Engineer: The target is a circadian clock KaiB family protein from a Calditrichota bacterium.

Target sequence: MDNQKQIKYHFTLYILGLSVNSQNSLYNLKQMCELYLKDDYLMEIVDVLENPELAETEKILATPTLVIHKPGPVKRLVGDLGNWDRLIELLGIDI

Starting nanobody, numbered sequentially: QVQLVESGGGLVQAGGSLRLSCAASGNIYNFRVMGWYRQTPGSQRELVATIEYDEGGRAGNTNYVDSVKGRFTISGDNAKNTVYLQMSSLKPEDTAVYYCNLQLFLGSRRTVDFYWGQGTQVTVSS

A model of the two together, with the target as the first chain:
């Protein structure tokens, strides 16, 4: 209920511990959200070391992986999210 | 409300050493990560090192970008609110503004808030 009101963007970032790649993906995602999404998003972080069952259920084969639930349809992006043009495209952000 | 205050920057000769400190204050319960990033003009901030914290103590994983491995050491004190970056064998390419970072994870929803210090300049002359 509460995550559907006034939330245009919803995504889950799957990481493997706090490796350099995981930290880079977190940094890139937070920076992009602050620059372009302000308060219109819900971000969830899943560390597969702490929740391996969630990664198996969601069929996460590599980390980091971003799963974009909103806007639909569901999309996935593998890697440290350093290519912001690709991320902006997948989220449908008007630049 | 979280505040981060860096100190320890300055001018140093190549091959020299500096120790950066970052003191965190405010509502910092549930933080999991502190670290250091650095930035040169015209570039994005880049990761330097991180240290993880758990509920029971200071023992946690550290990570370093390859360019500083073996030269820089990140550590925290027992109070869990101060982090240090010991920098040795400094090179001119280490010249940057160094920023302290703190990450608060909100447990049940697994969201994260990033907090940043004001930055401290490190200049390494050849």
């Amino acid at each position: 209920m509460d995550n559907q009101k006034q939330i245009k963007y919803h995504f889950t970032l799957y990481i493997l511990g706090l490796s350099v790649n995981s930290q880079n993906s977190l940094y890139n995602l937070k920076q992009m959200c602050e620059l372009y999404l302000k308060d219109d998003y819900l971000m969830e972080i899943v560390d597969v070391l702490e929740n391996p069952e969630l990664a198996e259920t969601e069929k996460i084969l590599a980390t980091p992986t971003l799963v974009i639930h909103k806007p639909g349809p569901v999309k996935r992006l593998v890697g440290d999210l350093g290519n912001w043009d690709r991320l902006i495209e997948l989220l449908g952000i008007d630049i | 409300q979280v505040q981060l205050v860096e100190s320890g920057g300055g001018l140093v000769q190549a091959g020299g050493s500096l120790r950066l400190s970052c003191a965190a204050s405010g509502n910092i319960y549930n933080f999991r990560v502190m670290g250091w990033y650095r930035q040169t003009p015209g570039s994005q901030r880049e990761l330097v090192a991180t240290i993880e914290y758990d509920e029971g103590g200071r023992a946690g994983n550290t990570n370093y970008v390859d360019s500083v491995k073996g030269r820089f050491t990140i550590s925290g004190d027992n109070a869990k609110n101060t982090v240090y970056l010991q920098m040795s064998s400094l090179k001119p390419e280490d010249t940057a503004v160094y920023y302290c970072n703190l990450q608060l994870f909100l447990g049940s929803r697994r969201t994260v808030d990033f907090y940043w210090g004001q930055g401290t300049q490190v200049t390494v002359s050849s």

Analyst: All structures and effects on binding here are computed, and none has been tested by experiment.

Engineer: What does R110W do? The binder's Arg110, in CDR3, pairs its backbone with the target's Ile45 and forms a salt bridge to Glu50.

Analyst: The score is essentially unchanged, so the starting design remains the incumbent. Trp110 lies against Ile45 but loses both polar links, and the binder's Arg45 leaves the target's Tyr27. New nonpolar contact may offset those losses.

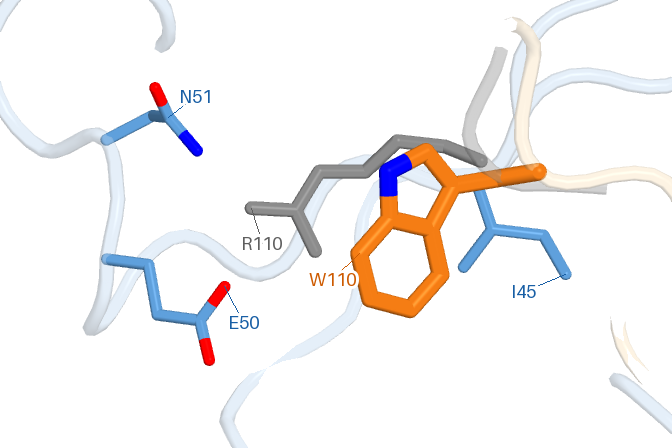
R110W near target Ile45, Glu50 and Asn51, with the old side chain gray, the new one orange and target residues blue. Only one of the repeated predictions is pictured each time, with dashes for its possible hydrogen bonds; a bond that most other predictions lack is treated as absent in the text.

Engineer: And F114L? Phe114, also in CDR3, rests on the target's helical Leu26, Tyr27 and Lys30.

Analyst: It is predicted to destabilize the complex greatly, leaving no reliable binding geometry. Leucine probably cannot cover that helix as a flat ring does.

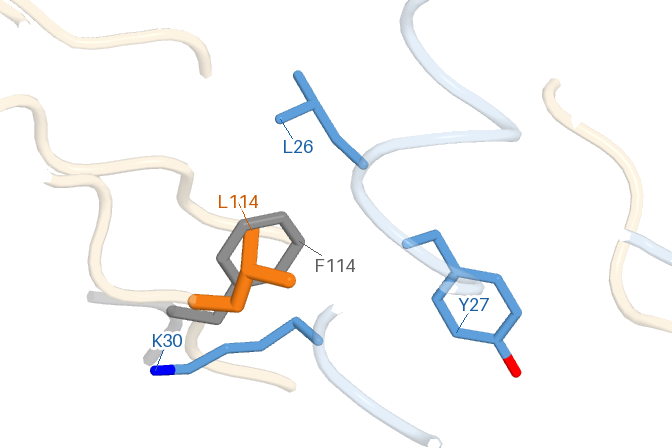
F114L beside target Leu26, Tyr27 and Lys30.

Engineer: What about Q103G with V112M in CDR3? Gln103 hydrogen-bonds to the target's Gln23, while Val112 touches its Lys30 and Ile45 and makes a backbone hydrogen bond to Lys30.

Analyst: The pair scores far below the incumbent, and its placement is uncertain. Glycine removes a polar side chain and methionine may crowd its site, but either could be responsible.

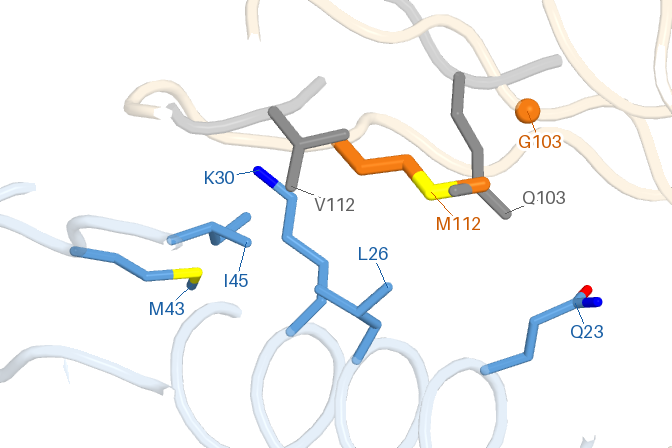
Q103G and V112M with target Gln23, Leu26, Lys30 and Ile45.

Engineer: How do R109I and R110Y fare together? Arg109 only grazes the target's Leu42 and Glu44, and Arg110 holds Ile45 and Glu50.

Analyst: Predicted affinity is higher, and this becomes the incumbent. Ile109 meets the target's Glu44 and Leu54. Tyr110 keeps the backbone pairing, lies against Ile45 and Glu50, and hydrogen-bonds to Glu50. Tyrosine plausibly suits this partly polar site by offering both a ring and a hydroxyl, though the credit belongs to the pair.

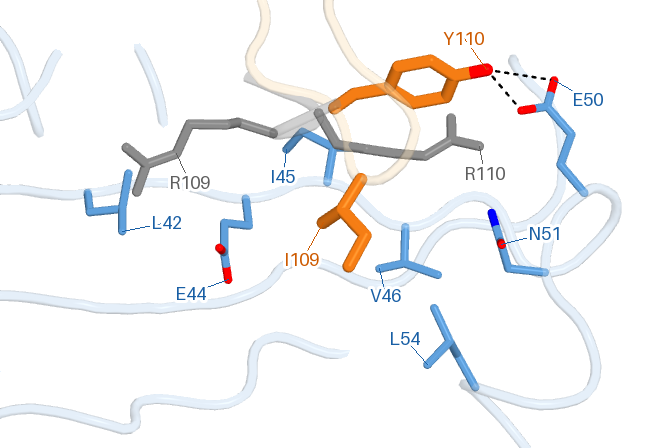
R109I and R110Y with target Glu44, Ile45, Glu50 and Leu54.

Engineer: What does F114L do in this background, where Phe114 still covers the target's Leu26, Tyr27 and Lys30?

Analyst: The calculation strongly disfavors it again, with no dependable placement. The new contacts nearby apparently cannot replace the ring.

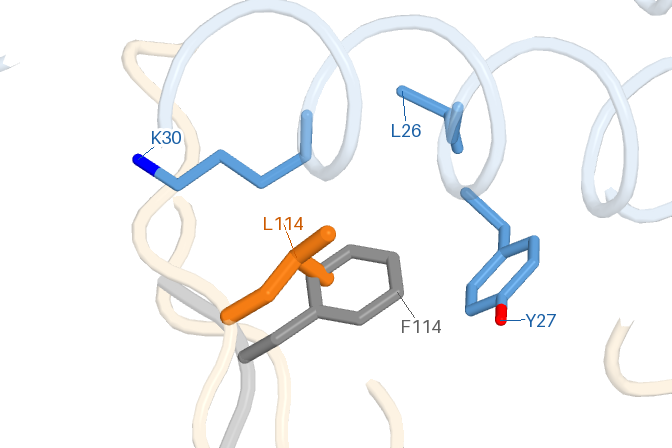
F114L against target Leu26, Tyr27 and Lys30.

Engineer: Suppose Y110R comes with F114W. Tyr110 engages the target's Ile45 and Glu50, and Phe114 its helix.

Analyst: That design is far inferior by the score and cannot be docked convincingly. Arginine at 110 allowed a defined complex earlier, so tryptophan's bulk is the likelier problem, although it is not isolated.

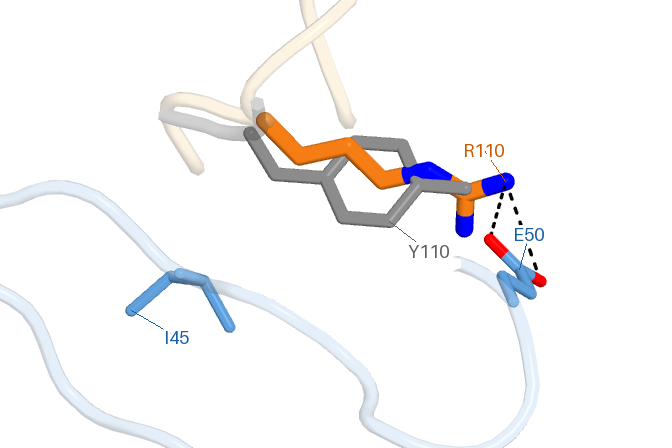
Y110R near target Ile45 and Glu50.

Engineer: What about F114P, replacing the ring that meets the target's Leu26, Tyr27 and Lys30?

Analyst: Predicted affinity is much lower, and the binding arrangement is unresolved. Proline lacks the aromatic face and may also distort the backbone.

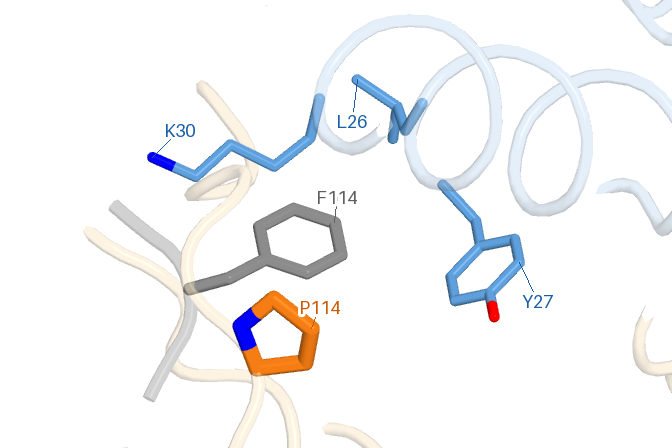
F114P with target Leu26, Tyr27 and Lys30.

Engineer: And F105W? Phe105, in CDR3, touches the target's Leu18 and Leu26.

Analyst: It is predicted to stabilize the complex and is carried forward. Trp105 keeps both leucines and also reaches the target's Ile15 and Ile45, probably filling this hydrophobic patch more completely. The binder's Val112 gains contact with Leu26, while Ile109 loses Leu54.

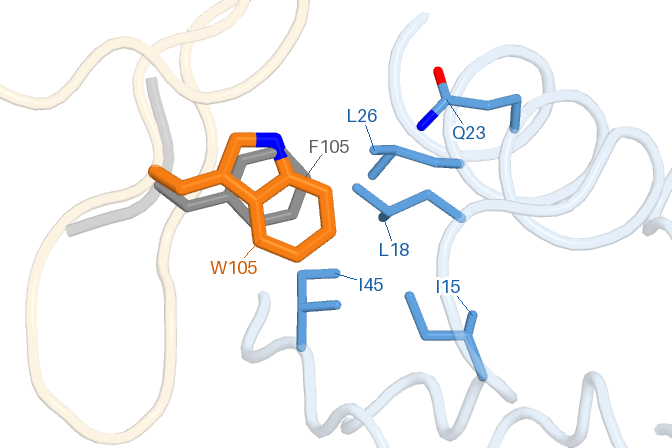
F105W among target Ile15, Leu18, Leu26 and Ile45.

Engineer: How does R32K compare? Arg32, in CDR1, now touches the target's Leu18 and forms salt bridges with Asp47 and Glu50.

Analyst: It scores level with the incumbent, which stays. Lys32 retains Leu18 and Glu50, so the Asp47 bridge seems dispensable.

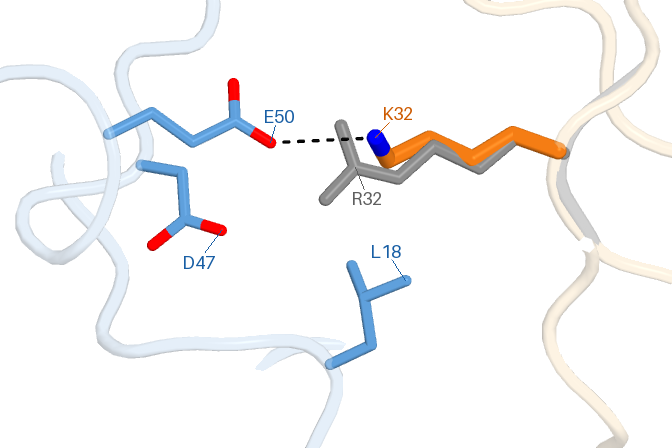
R32K near target Leu18, Asp47 and Glu50.

Engineer: Then R32H with L106R? Arg32 has those same partners, while Leu106, in CDR3, has no lasting hold on the target.

Analyst: The calculation favors this pair, making it the incumbent. Neither new residue contacts the target consistently. The binder's Phe31 now meets Leu18, and Val112 loses Leu26. These contacts do not readily explain a gain that comes despite losing two salt bridges.

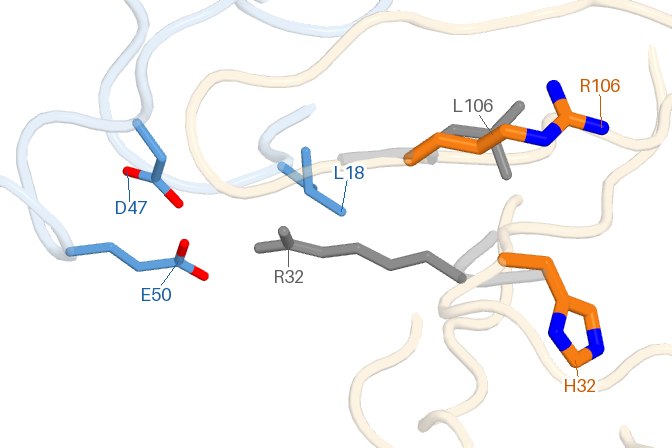
R32H and L106R, shown with target Leu18, Asp47 and Glu50.

Engineer: What happens with Y110F and F114K? Tyr110 hydrogen-bonds to the target's Ile45 and Glu50, and Phe114 sits on its helix.

Analyst: The design falls far below the incumbent, with no trustworthy model of the complex. Losing the hydroxyl may matter, but earlier results point more toward 114, where lysine removes the ring and puts positive charge near the target's Lys30.

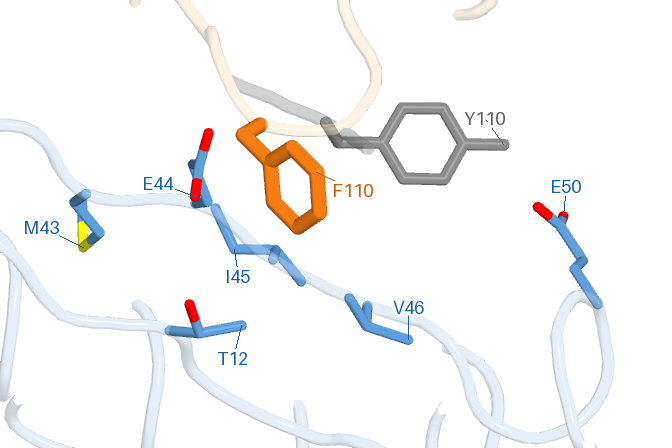
Y110F with target Glu44, Ile45, Val46 and Glu50.

Engineer: And Y110M with D113E? Tyr110 lies against the target's Ile45 and Glu50, whereas neighboring CDR3 residue Asp113 just brushes Lys30.

Analyst: Predicted affinity is lower. Met110 keeps only the backbone pairing, and Glu113 finds no regular partner. Trp105 also loses Ile15, though Val112 regains Leu26. Losing tyrosine's side-chain contacts is a plausible cause, but the edits are not separated.

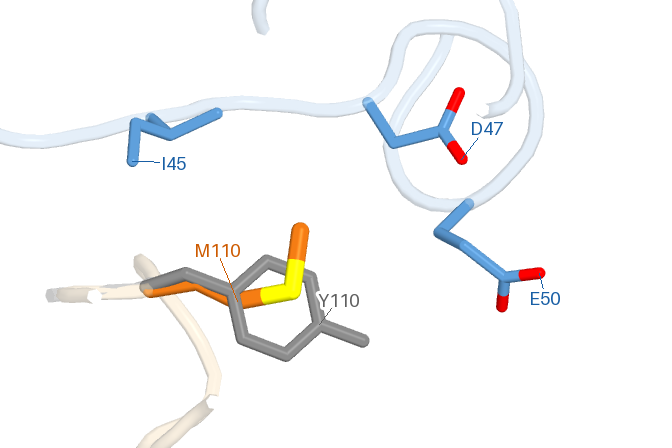
Y110M near target Ile45, Asp47 and Glu50.

Engineer: What of Y29N with W105F? Tyr29, in CDR1, makes no persistent contact, and Trp105 spans the target's Ile15, Leu18, Leu26 and Ile45.

Analyst: The score hardly moves, and the incumbent stands. Asn29 also stays clear, and Phe105 touches only Leu26. Tryptophan's earlier advantage may depend on the background or be masked by Y29N; the contacts do not settle it.

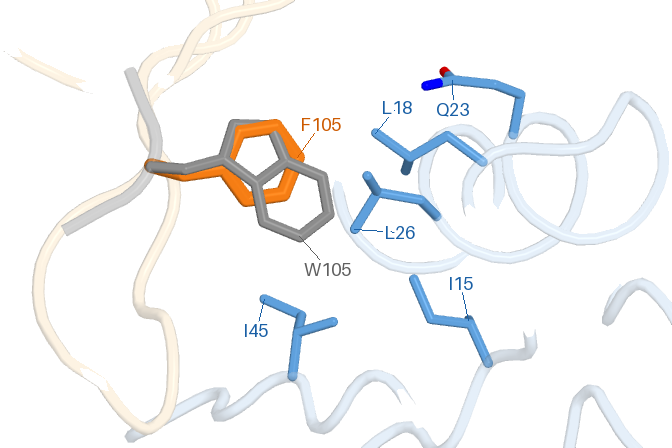
W105F among target Ile15, Leu18, Leu26 and Ile45.

Engineer: How about V33N and I109K? Val33, in CDR1, lightly touches the target's Leu18 and Gln23, and Ile109 rests against Glu44.

Analyst: They are predicted to destabilize the complex severely, leaving its geometry in doubt. Position 109 tolerated positive charge in the starting design, so a polar asparagine near Leu18 may be the larger problem, but that is unproven.

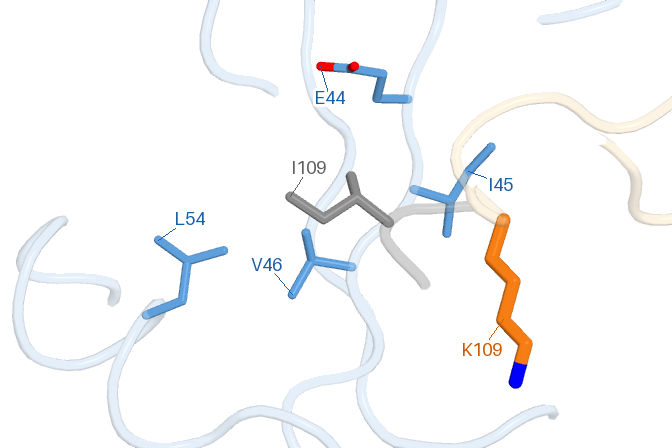
I109K with target Glu44, Ile45, Val46 and Leu54.

Engineer: And F31S with W105H? Phe31, in CDR1, meets the target's Leu18, and Trp105 covers the hydrophobic patch.

Analyst: This is far inferior by the score. Neither replacement holds the target, and Tyr110 loses Glu50, although the binder's Ser108 gains a backbone hydrogen bond to Asn51 and Ile109 meets Val46. Smaller, more polar side chains probably leave the patch poorly covered.

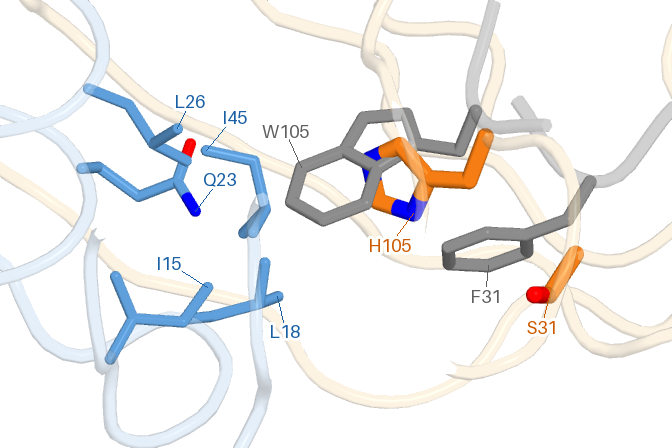
F31S and W105H with target Ile15, Leu18, Leu26 and Ile45.

Engineer: What does F114Y do to the ring lying on the target's Leu26, Tyr27 and Lys30?

Analyst: Predicted affinity is about equal, so the incumbent is retained. Tyr114 keeps all three contacts, while the binder's Leu47 reaches Gln23 and Val112 reaches Leu26. The site seems to want a six-membered aromatic ring and to tolerate a hydroxyl.

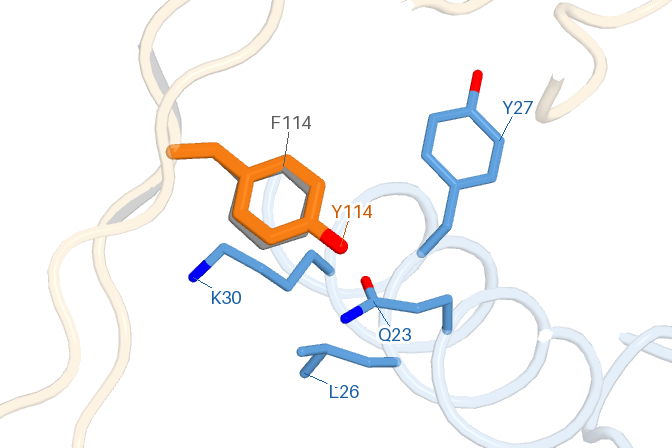
F114Y beside target Gln23, Leu26, Tyr27 and Lys30.

Engineer: And V112A? Val112 touches the target's Ile45, and its backbone hydrogen-bonds to Lys30.

Analyst: It scores below the incumbent. Ala112 keeps the hydrogen bond but loses Ile45, and Phe114 slips off Tyr27. Valine's branches probably both fill space and support that ring.

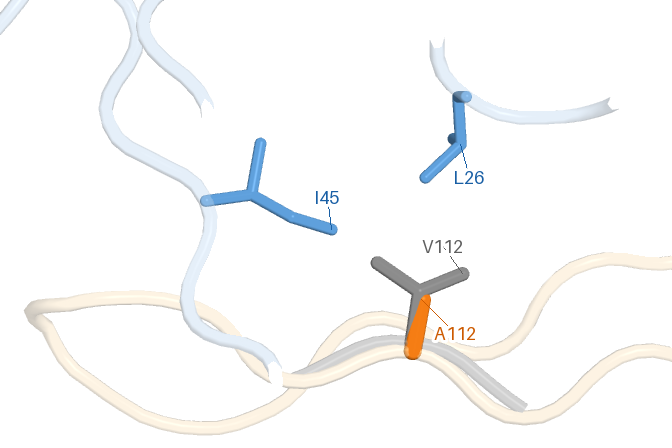
V112A near target Leu26 and Ile45.

Engineer: Which design is best overall?

Analyst: The one carrying R32H, F105W, L106R, R109I and R110Y. It scores far above the start, with a confidently modeled interface.

Final sequence: QVQLVESGGGLVQAGGSLRLSCAASGNIYNFHVMGWYRQTPGSQRELVATIEYDEGGRAGNTNYVDSVKGRFTISGDNAKNTVYLQMSSLKPEDTAVYYCNLQLWRGSIYTVDFYWGQGTQVTVSS

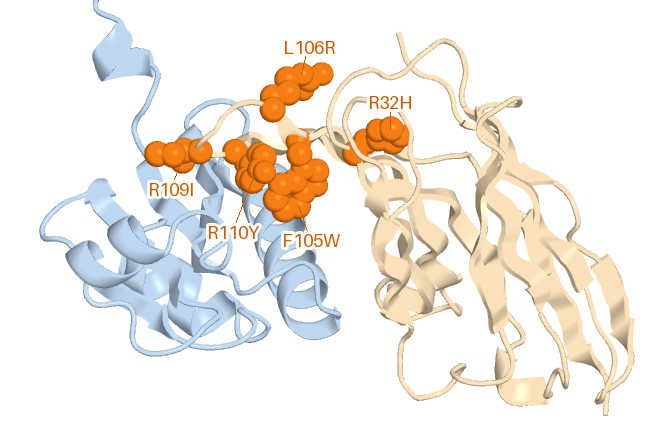
The final complex, with the target pale blue, the binder pale orange and side chains that differ from the start as orange spheres.

Engineer: So what does this target want from a binder?

Analyst: The predictions favor an interface led by CDR3. They want phenylalanine or tyrosine at 114 against the target's Leu26, Tyr27 and Lys30, and valine at 112 against Ile45. Position 105 suits a large hydrophobic ring, with tryptophan reaching furthest. Tyr110, alongside Ile109, combines backbone pairing to the target's Ile45 with a hydrogen bond to Glu50.

In supporting roles, the binder's Gln103 and Thr50 meet the target's Gln23; Phe31, Glu52 and Asn63 meet Leu18; Leu47 meets Val20; and Tyr37 and Trp116 meet Tyr27. Salt bridges from position 32 appear optional.

The calculations argue against leucine or proline at 114 and alanine at 112. From paired edits only, they also caution against tryptophan or lysine at 114, methionine at 110 or 112, glycine at 103, and polar replacements around the target's Leu18.